# Mutating an antibody Fv against a DUF721 domain-containing protein

The target was a DUF721 domain-containing protein from a Deltaproteobacteria bacterium: MTKKRYNISSVKPAYSIISEVMGSSPWIKDGMTLGAILNNWELIAGDNHKSLKPVELKNGKLLIQVPDSVWLNDVQYYKEDLRTKINQFLGSEIVKELKFYIK

The starting antibody Fv was: VH: QVQLQQSGAELVKPGASVKLSCKASGYTSSFNYMQWVKQRPGQGLEWIGEIDLSTGYTNYNQKFKGKATLTVDTSSSTAYMQLSSLTSEDSAVYYCANHSRGRFYWGQGTTLTVSS VL: DVVMTQTPLSLPVSLGDQASISCRSSQSVVDSDGNTFVHWYLQKPGQSPKLLIYKVSDRASGVPDRFSGSGSGTDFTLKISRVEAEDLGVYFCSQRYNGQATFGGGTKLEIK

Predicted structure:
């Protein structure tokens, strides 16, 4: 009986593999996810990357700082698009909800 | 104030493709998505989809996937919509629109006529 | 898909009349933060639509206060307290929910 073989289609990104190994440690998984978002924030947020600042991920809720009330009102119209862009980058529906606050 | 200038009217044959353009000027520092909307004569408005002018991210109405392809030239702030496999059902006025700072700005519309 | 059902299709008025236009969504369009992105537009003949009301009740800049919007849940209303000639045209409602948008079928406001 030979060794079990991997199907190449079952190989997961390094983040996903780490998440499975540490699945009972939501604090570590959230911290690593936030780090990945921050390291790629310009690609995700485009022109808005300097005005929108992700600050905390907890239990699928991503907290994002905005500069003022005008920005706060504008992001609400597009928050589902932003959530989709973040989750497309992450490769799965990790971010369930976006919350925004000023400063 | 945002101004949107759309390309001129098009007369095309069934089965062809066409590429419509929408150039934005007076750009603000907030979100910059371009919406696309179809209006057939005497009928209501249909949302086609949107494109983020800074990243090229697209979000389509499922009805228009395969029909419409949205692209952007970020250096000129020009959004494009390609319509493929044209039929008489595609004859309409097509608008681009931009939502910025609690306002919704509309281009002047581009009339597309698909005729054999 | 959220369907926006707009009534009436045609609304004949005399100048100075009150006018009321209804949009009903096929499901709630209130997002998880309590936002309701229901907007109203006026399209005059040969022109692009122009925004009148955003987020149910907020008048866009430069829109006279004779225009008011109201509603909640699935039922939304645009009212014009005293119709003027510049108000004639086709009115549309729209909604945006879960990153998708749809429009009502339109209401033509016209002189009797």
């Amino acid at each position: 009986m030979t060794k079990k073989r991997y199907n190449i289609s079952s190989v997961k990104p390094a983040y996903s593999i780490i998440s499975e190994v540490m699945g009972s440690s939501p604090w570590i998984k959230d911290g690593m996810t936030l780090g990945a978002i921050l390291n790629n924030w310009e690609l995700i947020a485009g022109d808005n990357h300097k005005s929108l600042k992700p600050v905390e991920l907890k239990n699928g809720k991503l907290l994002i700082q905005v500069p003022d009330s005008v920005w706060l009102n504008d992001v609400q119209y597009y928050k589902e698009d932003l959530r989709t862009k973040i989750n497309q980058f992450l490769g799965s529906e990790i971010v369930k909800e976006l919350k925004f606050y000023i400063k | 104030q945002v101004q949107l200038q759309q390309s001129g009217a098009e007369l095309v044959k069934p089965g062809a493709s066409v590429k419509l353009s929408c150039k934005a000027s007076g750009y603000t520092s907030s979100f910059n998505y371009m919406q696309w909307v179809k209006q057939r004569p005497g009928q209501g408005l249909e949302w086609i989809g949107e494109i983020d002018l800074s990243t090229g991210y697209t979000n389509y109405n499922q009805k228009f996937k395969g029909k419409a392809t949205l692209t952007v030239d970020t250096s000129s702030s020009t959004a494009y919509m390609q319509l493929s496999s044209l039929t008489s059902e595609d004859s309409a006025v097509y608008y681009c629109a931009n939502h910025s700072r609690g306002r919704f700005y509309w281009g002047q519309g581009t009339t597309l006529t698909v005729s054999s | 898909d959220v369907v926006m059902t707009q009534t009436p299709l045609s609304l004949p008025v005399s100048l100075g009349d009150q006018a009321s236009i209804s949009c009903r969504s096929s499901q709630s369009v209130v997002d998880s933060d309590g936002n309701t992105f229901v907007h109203w537009y006026l399209q005059k003949p040969g022109q692009s639509p122009k925004l009148l009301i955003y987020k149910v009740s907020d008048r866009a800049s430069g829109v006279p206060d004779r225009f008011s919007g109201s509603g909640s849940g699935t039922d939304f209303t645009l009212k014009i307290s005293r119709v003027e000639a510049e108000d004639l045209g086709v009115y549309f409602c729209s909604q945006r929910y879960n990153g998708q948008a749809t429009f009502g079928g339109g209401t033509k406001l016209e002189i009797k």

The site was mostly helical. The target's Trp71, Tyr77 and Tyr78 offered aromatic surface among the charges of Asp74, Lys79, Asp81 and Lys85, beside a loop spanning Gly46 to Asn48. All three heavy-chain CDRs engaged the site, as did CDR-L1 and CDR-L3. Residues are numbered sequentially along each chain, not by an antibody scheme.

None of these antibodies was made or assayed, and all structures and outcomes were computed. Each trial started from the best design so far and was compared with it, and only improvements were carried forward.

1. When light-chain aspartate 58 was mutated to glutamate, predicted binding stayed about the same. Neither side chain at this CDR-L2 position made lasting contact with the target, so lengthening it while keeping its charge had little to act on.

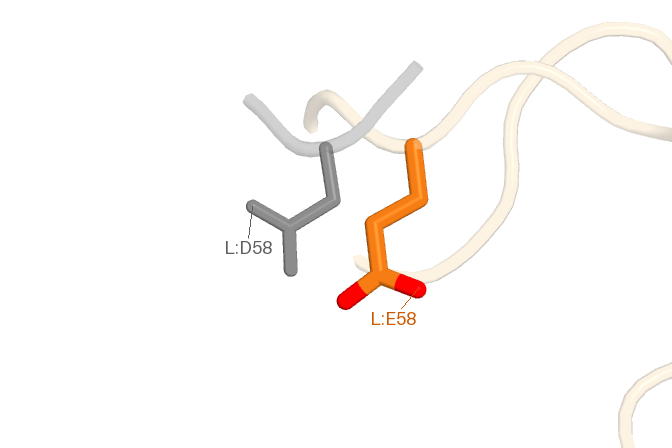
Light-chain aspartate 58 (gray) to glutamate (orange), with no target residue (blue in other close-ups) near enough to draw. In every panel, a dashed line is a polar contact in that particular model; the text goes by what most predictions agree on, which may be fewer bonds.

2. For the heavy-chain phenylalanine 104 to tryptophan variant, modelled binding strength held roughly steady. Both rings rested against target Tyr77 from CDR-H3. The larger indole found no new partner, suggesting that phenylalanine already supplied the useful aromatic contact.

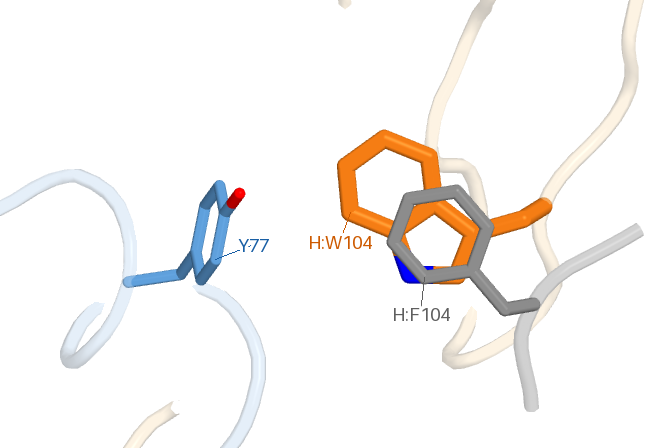
Heavy-chain phenylalanine 104 to tryptophan, with target Tyr77.

3. The predicted effect of heavy-chain serine 30 to glycine was stronger binding. In CDR-H1, serine had lain against target Trp71 and hydrogen-bonded to Asp74, whereas glycine only grazed these and Asn48. Meanwhile, heavy-chain Arg101 gained packing and a salt bridge with target Asp74. Removing the side chain may have freed that carboxylate for a charged partner, or let the loop settle differently. The mutation was kept.

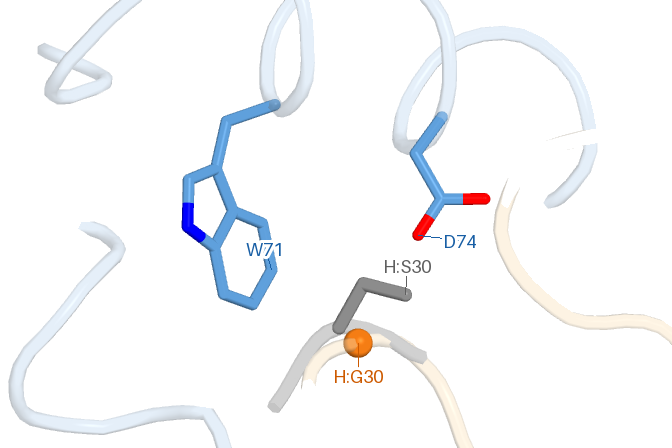
Heavy-chain serine 30 to glycine, with target Trp71 and Asp74.

4. Given heavy-chain threonine 55 to tryptophan, the variant was expected to bind far more weakly than the best design so far. This CDR-H2 threonine had skimmed target Ile8, Leu43 to Gly46, and Lys85. Tryptophan packed against target Tyr6, Ile8 and Gly46, but heavy-chain Ser54 lost its contact with target Gly46 and its hydrogen bond to the Asp47 backbone. The bulky ring probably displaced its neighbour, and contacts gained elsewhere did not compensate.

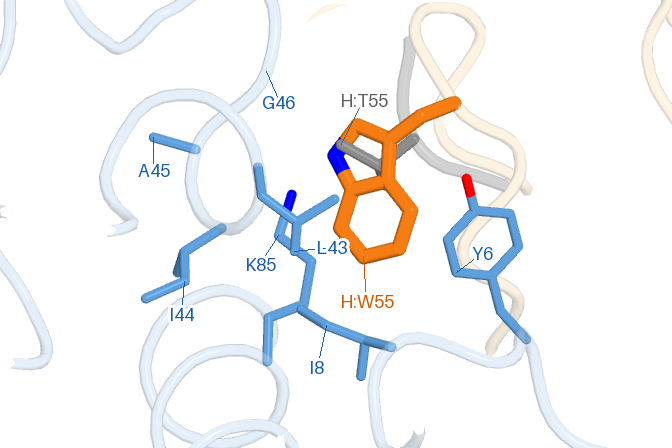
Heavy-chain threonine 55 to tryptophan, with target Tyr6, Ile8, Leu43 to Gly46, and Lys85.

5. When light-chain alanine 101 was changed to aspartate, the computed hold on the target was essentially unchanged. Alanine had made no stable contact from CDR-L3, and aspartate merely brushed target Tyr77. Heavy-chain Ser54 stopped packing against target Gly46 at no evident cost.

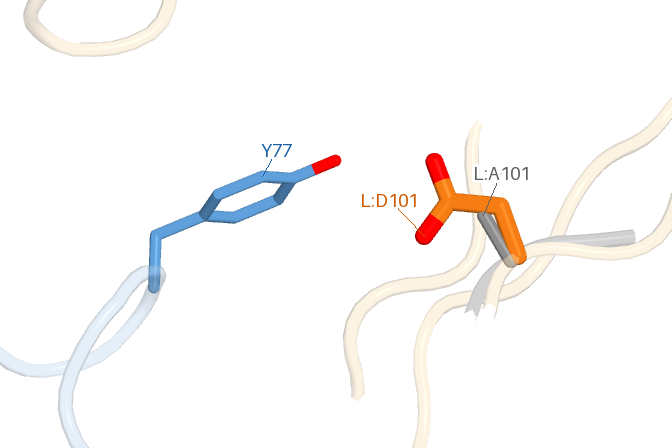
Light-chain alanine 101 to aspartate, with target Tyr77.

6. For the heavy-chain tyrosine 33 to lysine variant, predicted binding strength fell sharply. The CDR-H1 tyrosine had packed against target Tyr78 and Asp81 and hydrogen-bonded to Lys85. The variant could not be placed reliably on the target, so its contacts were unknown. Plausibly, a flexible cation could replace neither the flat ring nor a hydrogen bond to another lysine.

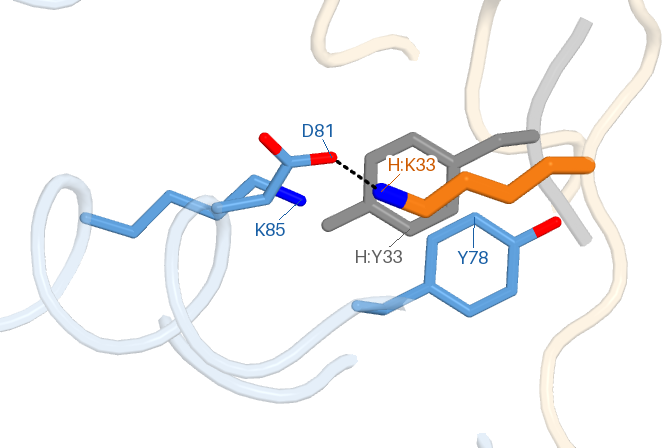
Heavy-chain tyrosine 33 to lysine, with target Tyr78, Asp81 and Lys85.

7. The expected effect of heavy-chain threonine 55 to asparagine together with light-chain asparagine 35 to alanine was weaker binding. The new CDR-H2 asparagine replaced glancing contacts with hydrogen bonds to the backbone of target Leu43 and Ile44. In CDR-L1, alanine gave up both packing and a hydrogen bond with target Gln76. That loss may have outweighed the gain, but neither mutation was tried alone.

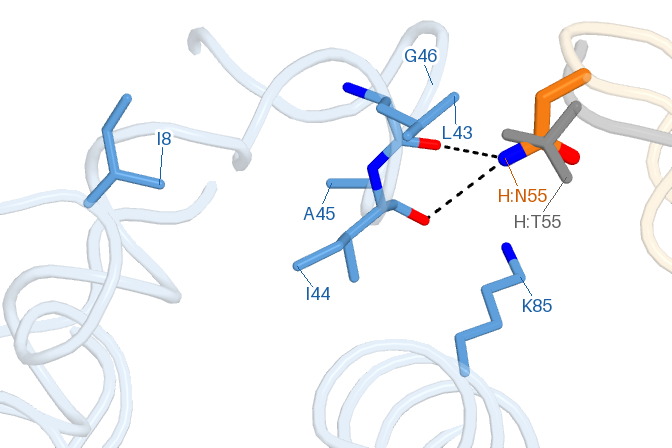
Heavy-chain threonine 55 to asparagine, with target Ile8, Leu43 to Gly46, and Lys85.

8. Given heavy-chain histidine 99 to phenylalanine, the variant was predicted to bind about as well as the best design so far. This CDR-H3 position kept its packing against target Tyr77 and its backbone hydrogen bond to Tyr78. Its side-chain hydrogen bond to that tyrosine gave way to ring packing, apparently an even trade.

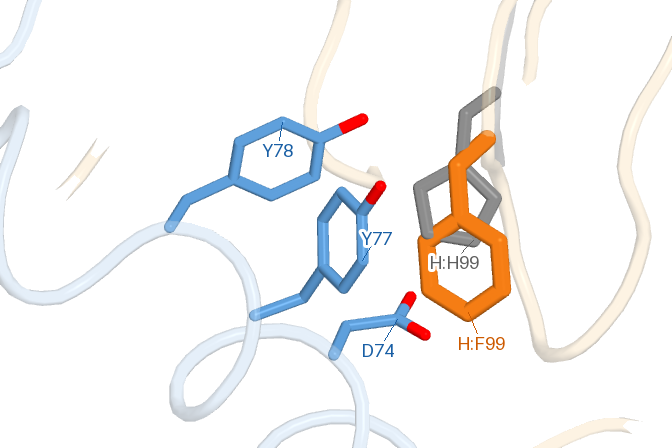
Heavy-chain histidine 99 to phenylalanine, with target Asp74, Tyr77 and Tyr78.

9. When heavy-chain tyrosine 57 was mutated to tryptophan, modelled binding strengthened. The CDR-H2 tyrosine had lain across target Asp81, Thr84, Lys85 and Gln88. Tryptophan still covered the first three and hydrogen-bonded to Gln88, so a broad ring with an NH donor seemed to suit this helical face. The gain came despite losses elsewhere, including the hydrogen bond from heavy-chain Asn59 to target Asp81. The mutation was carried forward with heavy-chain Gly30.

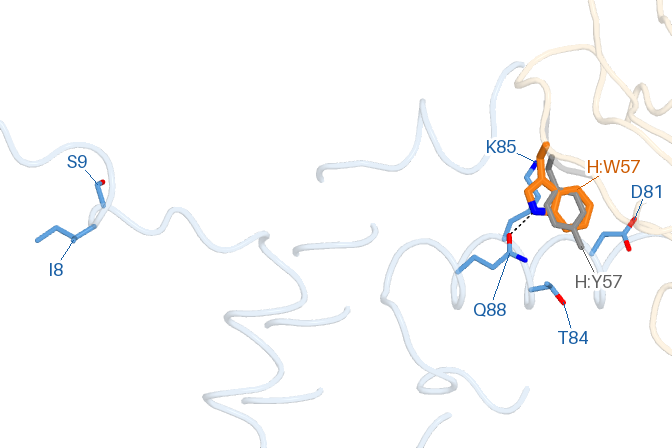
Heavy-chain tyrosine 57 to tryptophan, with target Ile8, Asp81, Thr84, Lys85 and Gln88.

10. For the heavy-chain serine 100 to phenylalanine variant, computed affinity hardly moved. Serine had only just reached target Asp74 from CDR-H3, and the ring found no consistent partner. A backbone hydrogen bond from heavy-chain Phe31 to target Asp74 disappeared without a clear penalty.

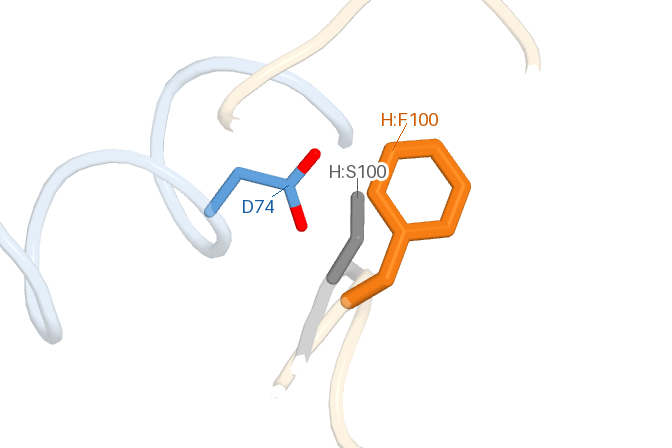
Heavy-chain serine 100 to phenylalanine, with target Asp74.

11. The predicted effect of light-chain histidine 39 to phenylalanine was neither stronger nor weaker binding. At this CDR-L1 position, a faint contact with target Tyr77 became proper packing, and heavy-chain Phe31 regained contact with target Asn48. Several antibody side chains already surrounded that tyrosine, perhaps leaving little for another ring to add.

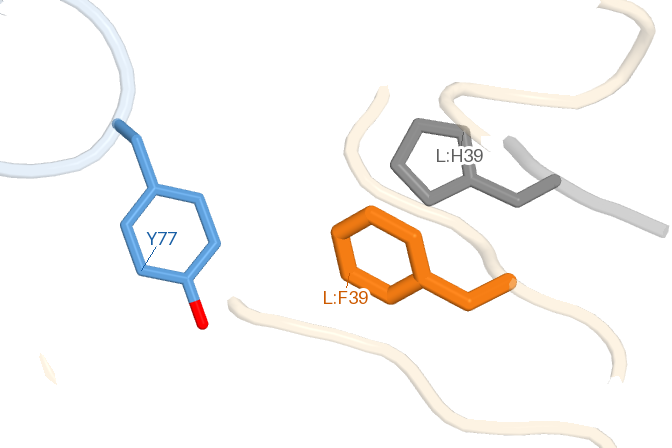
Light-chain histidine 39 to phenylalanine, with target Tyr77.

12. Given light-chain threonine 36 to isoleucine, the variant was expected to roughly equal the best design so far in binding. Although its CDR-L1 neighbours touched the target, neither residue here did so steadily, which probably explained the indifference to a more hydrophobic side chain.

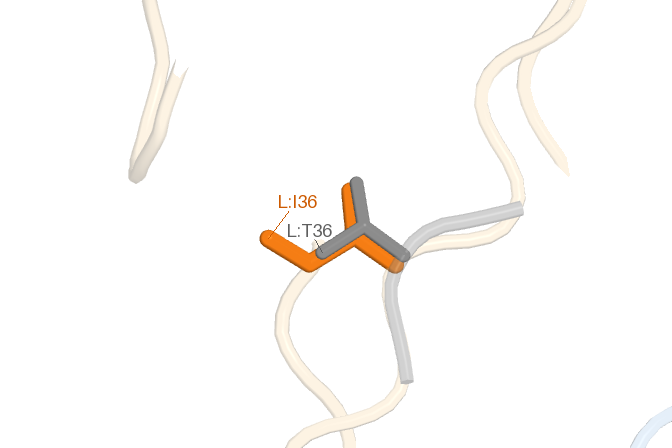
Light-chain threonine 36 to isoleucine, with no target residue near enough to draw.

13. When heavy-chain asparagine 32 to histidine and light-chain phenylalanine 37 to tryptophan were applied together, predicted binding strengthened. In CDR-H1, histidine hydrogen-bonded to target Asp47, where asparagine had lacked a partner. In CDR-L1, tryptophan kept the packing against target Gln76 and Tyr77 and extended it to Asn73. Light-chain Ser32 also gained a hydrogen bond to target Lys79, while heavy-chain Arg101 lost its salt bridge to target Asp74. Greater reach may have helped at either position, but the contributions could not be separated. Both mutations were kept.

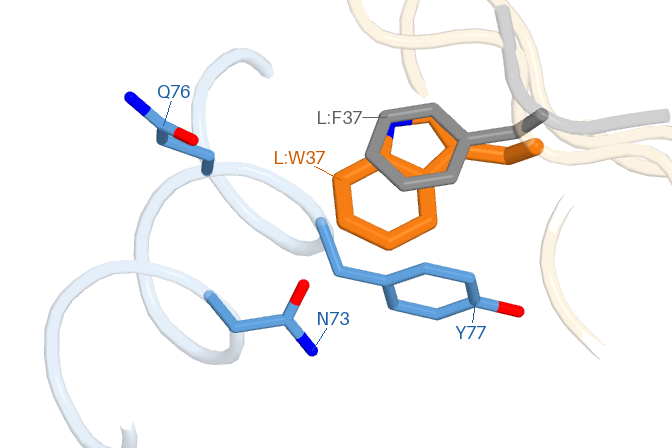
Light-chain phenylalanine 37 to tryptophan, with target Asn73, Gln76 and Tyr77.

14. For the light-chain valine 30 to asparagine variant, modelled binding strength remained much as it was. This CDR-L1 position had no persistent target contact before or after, so the new amide apparently had nothing on the target to bond with.

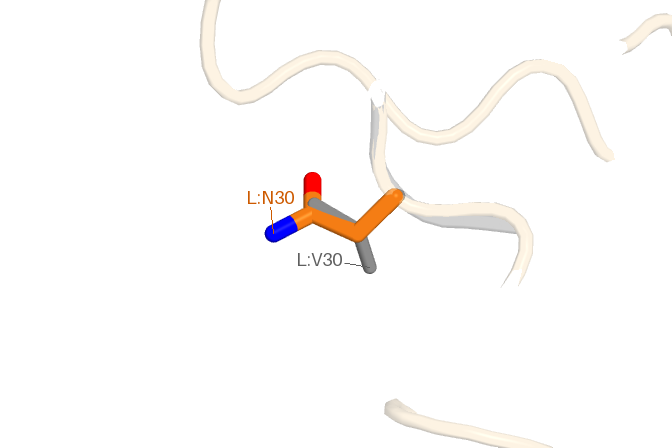
Light-chain valine 30 to asparagine, with no target residue near enough to draw.

15. The computed effect of heavy-chain glutamate 50 to tyrosine was much weaker binding. The CDR-H2 glutamate had sat near the like charge of target Asp81, and tyrosine replaced that apparent repulsion with packing and a hydrogen bond. However, heavy-chain Trp57 came away from that aspartate, and light-chain Asp33 and Asn35 lost contacts with target Gln76. Fitting the ring in may have disturbed how both chains sat on the helix.

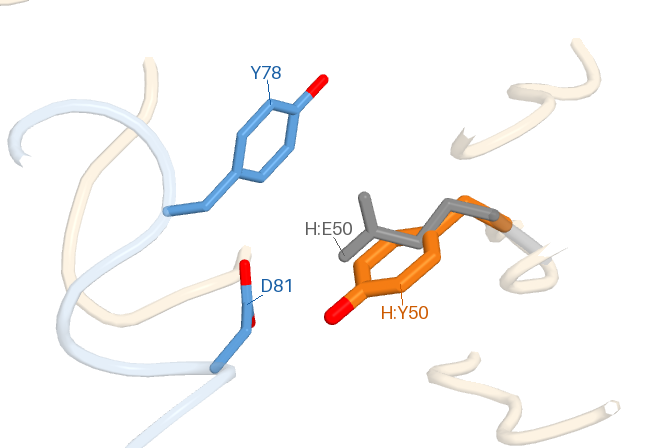
Heavy-chain glutamate 50 to tyrosine, with target Tyr78 and Asp81.

16. Given light-chain arginine 96 to tryptophan, the variant was expected to fall far short of the best design so far in binding. From CDR-L3, arginine had packed against target Tyr77 and Tyr78 and formed a salt bridge with Asp81. Tryptophan retained only the Tyr77 contact, and heavy-chain His32 lost its bond to target Asp47. New CDR-L1 salt bridges to target Lys79 and Lys99 did not compensate, suggesting that a long, positive side chain mattered here.

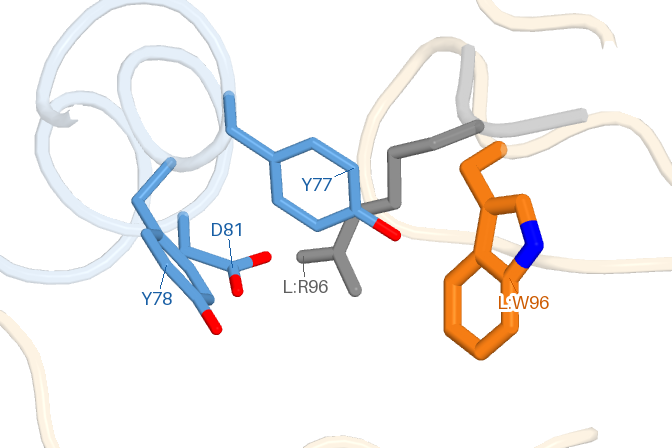
Light-chain arginine 96 to tryptophan, with target Tyr77, Tyr78 and Asp81.

17. When heavy-chain glycine 102 was changed to phenylalanine, predicted binding weakened. The CDR-H3 glycine had lightly touched target Asn73 and Asp74. Phenylalanine packed against Asn73, but light-chain Trp37 and Tyr54 lost their contacts with it, and light-chain Asn35 lost its hydrogen bond to target Gln76. The ring probably crowded out the light chain, a cost that the restored salt bridge from heavy-chain Arg101 to target Asp74 did not repay.

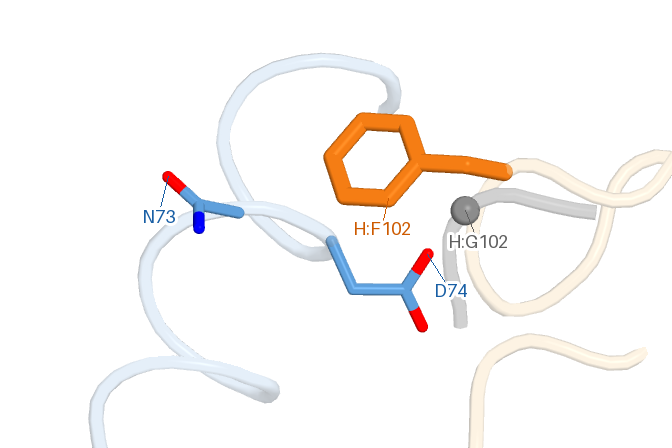
Heavy-chain glycine 102 to phenylalanine, with target Asn73 and Asp74.

The best design overall came from trial 13. It combined heavy-chain serine 30 to glycine, asparagine 32 to histidine and tyrosine 57 to tryptophan with light-chain phenylalanine 37 to tryptophan. It was predicted to bind far better than the starting Fv, with a confidently modelled interface.

Its sequence was: VH: QVQLQQSGAELVKPGASVKLSCKASGYTSGFHYMQWVKQRPGQGLEWIGEIDLSTGWTNYNQKFKGKATLTVDTSSSTAYMQLSSLTSEDSAVYYCANHSRGRFYWGQGTTLTVSS VL: DVVMTQTPLSLPVSLGDQASISCRSSQSVVDSDGNTWVHWYLQKPGQSPKLLIYKVSDRASGVPDRFSGSGSGTDFTLKISRVEAEDLGVYFCSQRYNGQATFGGGTKLEIK

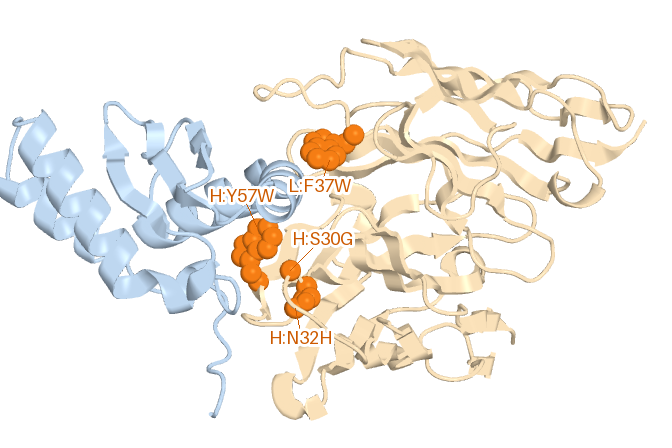
The whole final complex, with the target pale blue, the antibody pale orange and the side chains that differ from the start as orange spheres.

Overall, the predictions favored aromatic cover of the target's helical surface, supported by matched polar partners. Heavy-chain Phe31 and Tyr33 covered target Tyr78, while heavy-chain His99 and Phe104 met Tyr77 and each tolerated another ring. Tryptophan was preferred at heavy-chain 57 and glycine at heavy-chain 30, and heavy-chain His32 and light-chain Trp37 were favored as a pair. Light-chain Arg96 supplied the positive charge for target Asp81, while heavy-chain Asp52 and light-chain Asp33 paired with target Lys85 and Lys79, respectively. The hydrogen bond from light-chain Asn35 to target Gln76 also looked worth preserving, since every variant that lost it fared worse, although other contacts always changed too.

The predictions disfavored lysine in place of heavy-chain Tyr33, tryptophan in place of light-chain Arg96, and large rings at heavy-chain 50, 55 and 102, where new contacts came at the expense of existing ones. Mutations at positions that stayed out of contact with the target made little difference.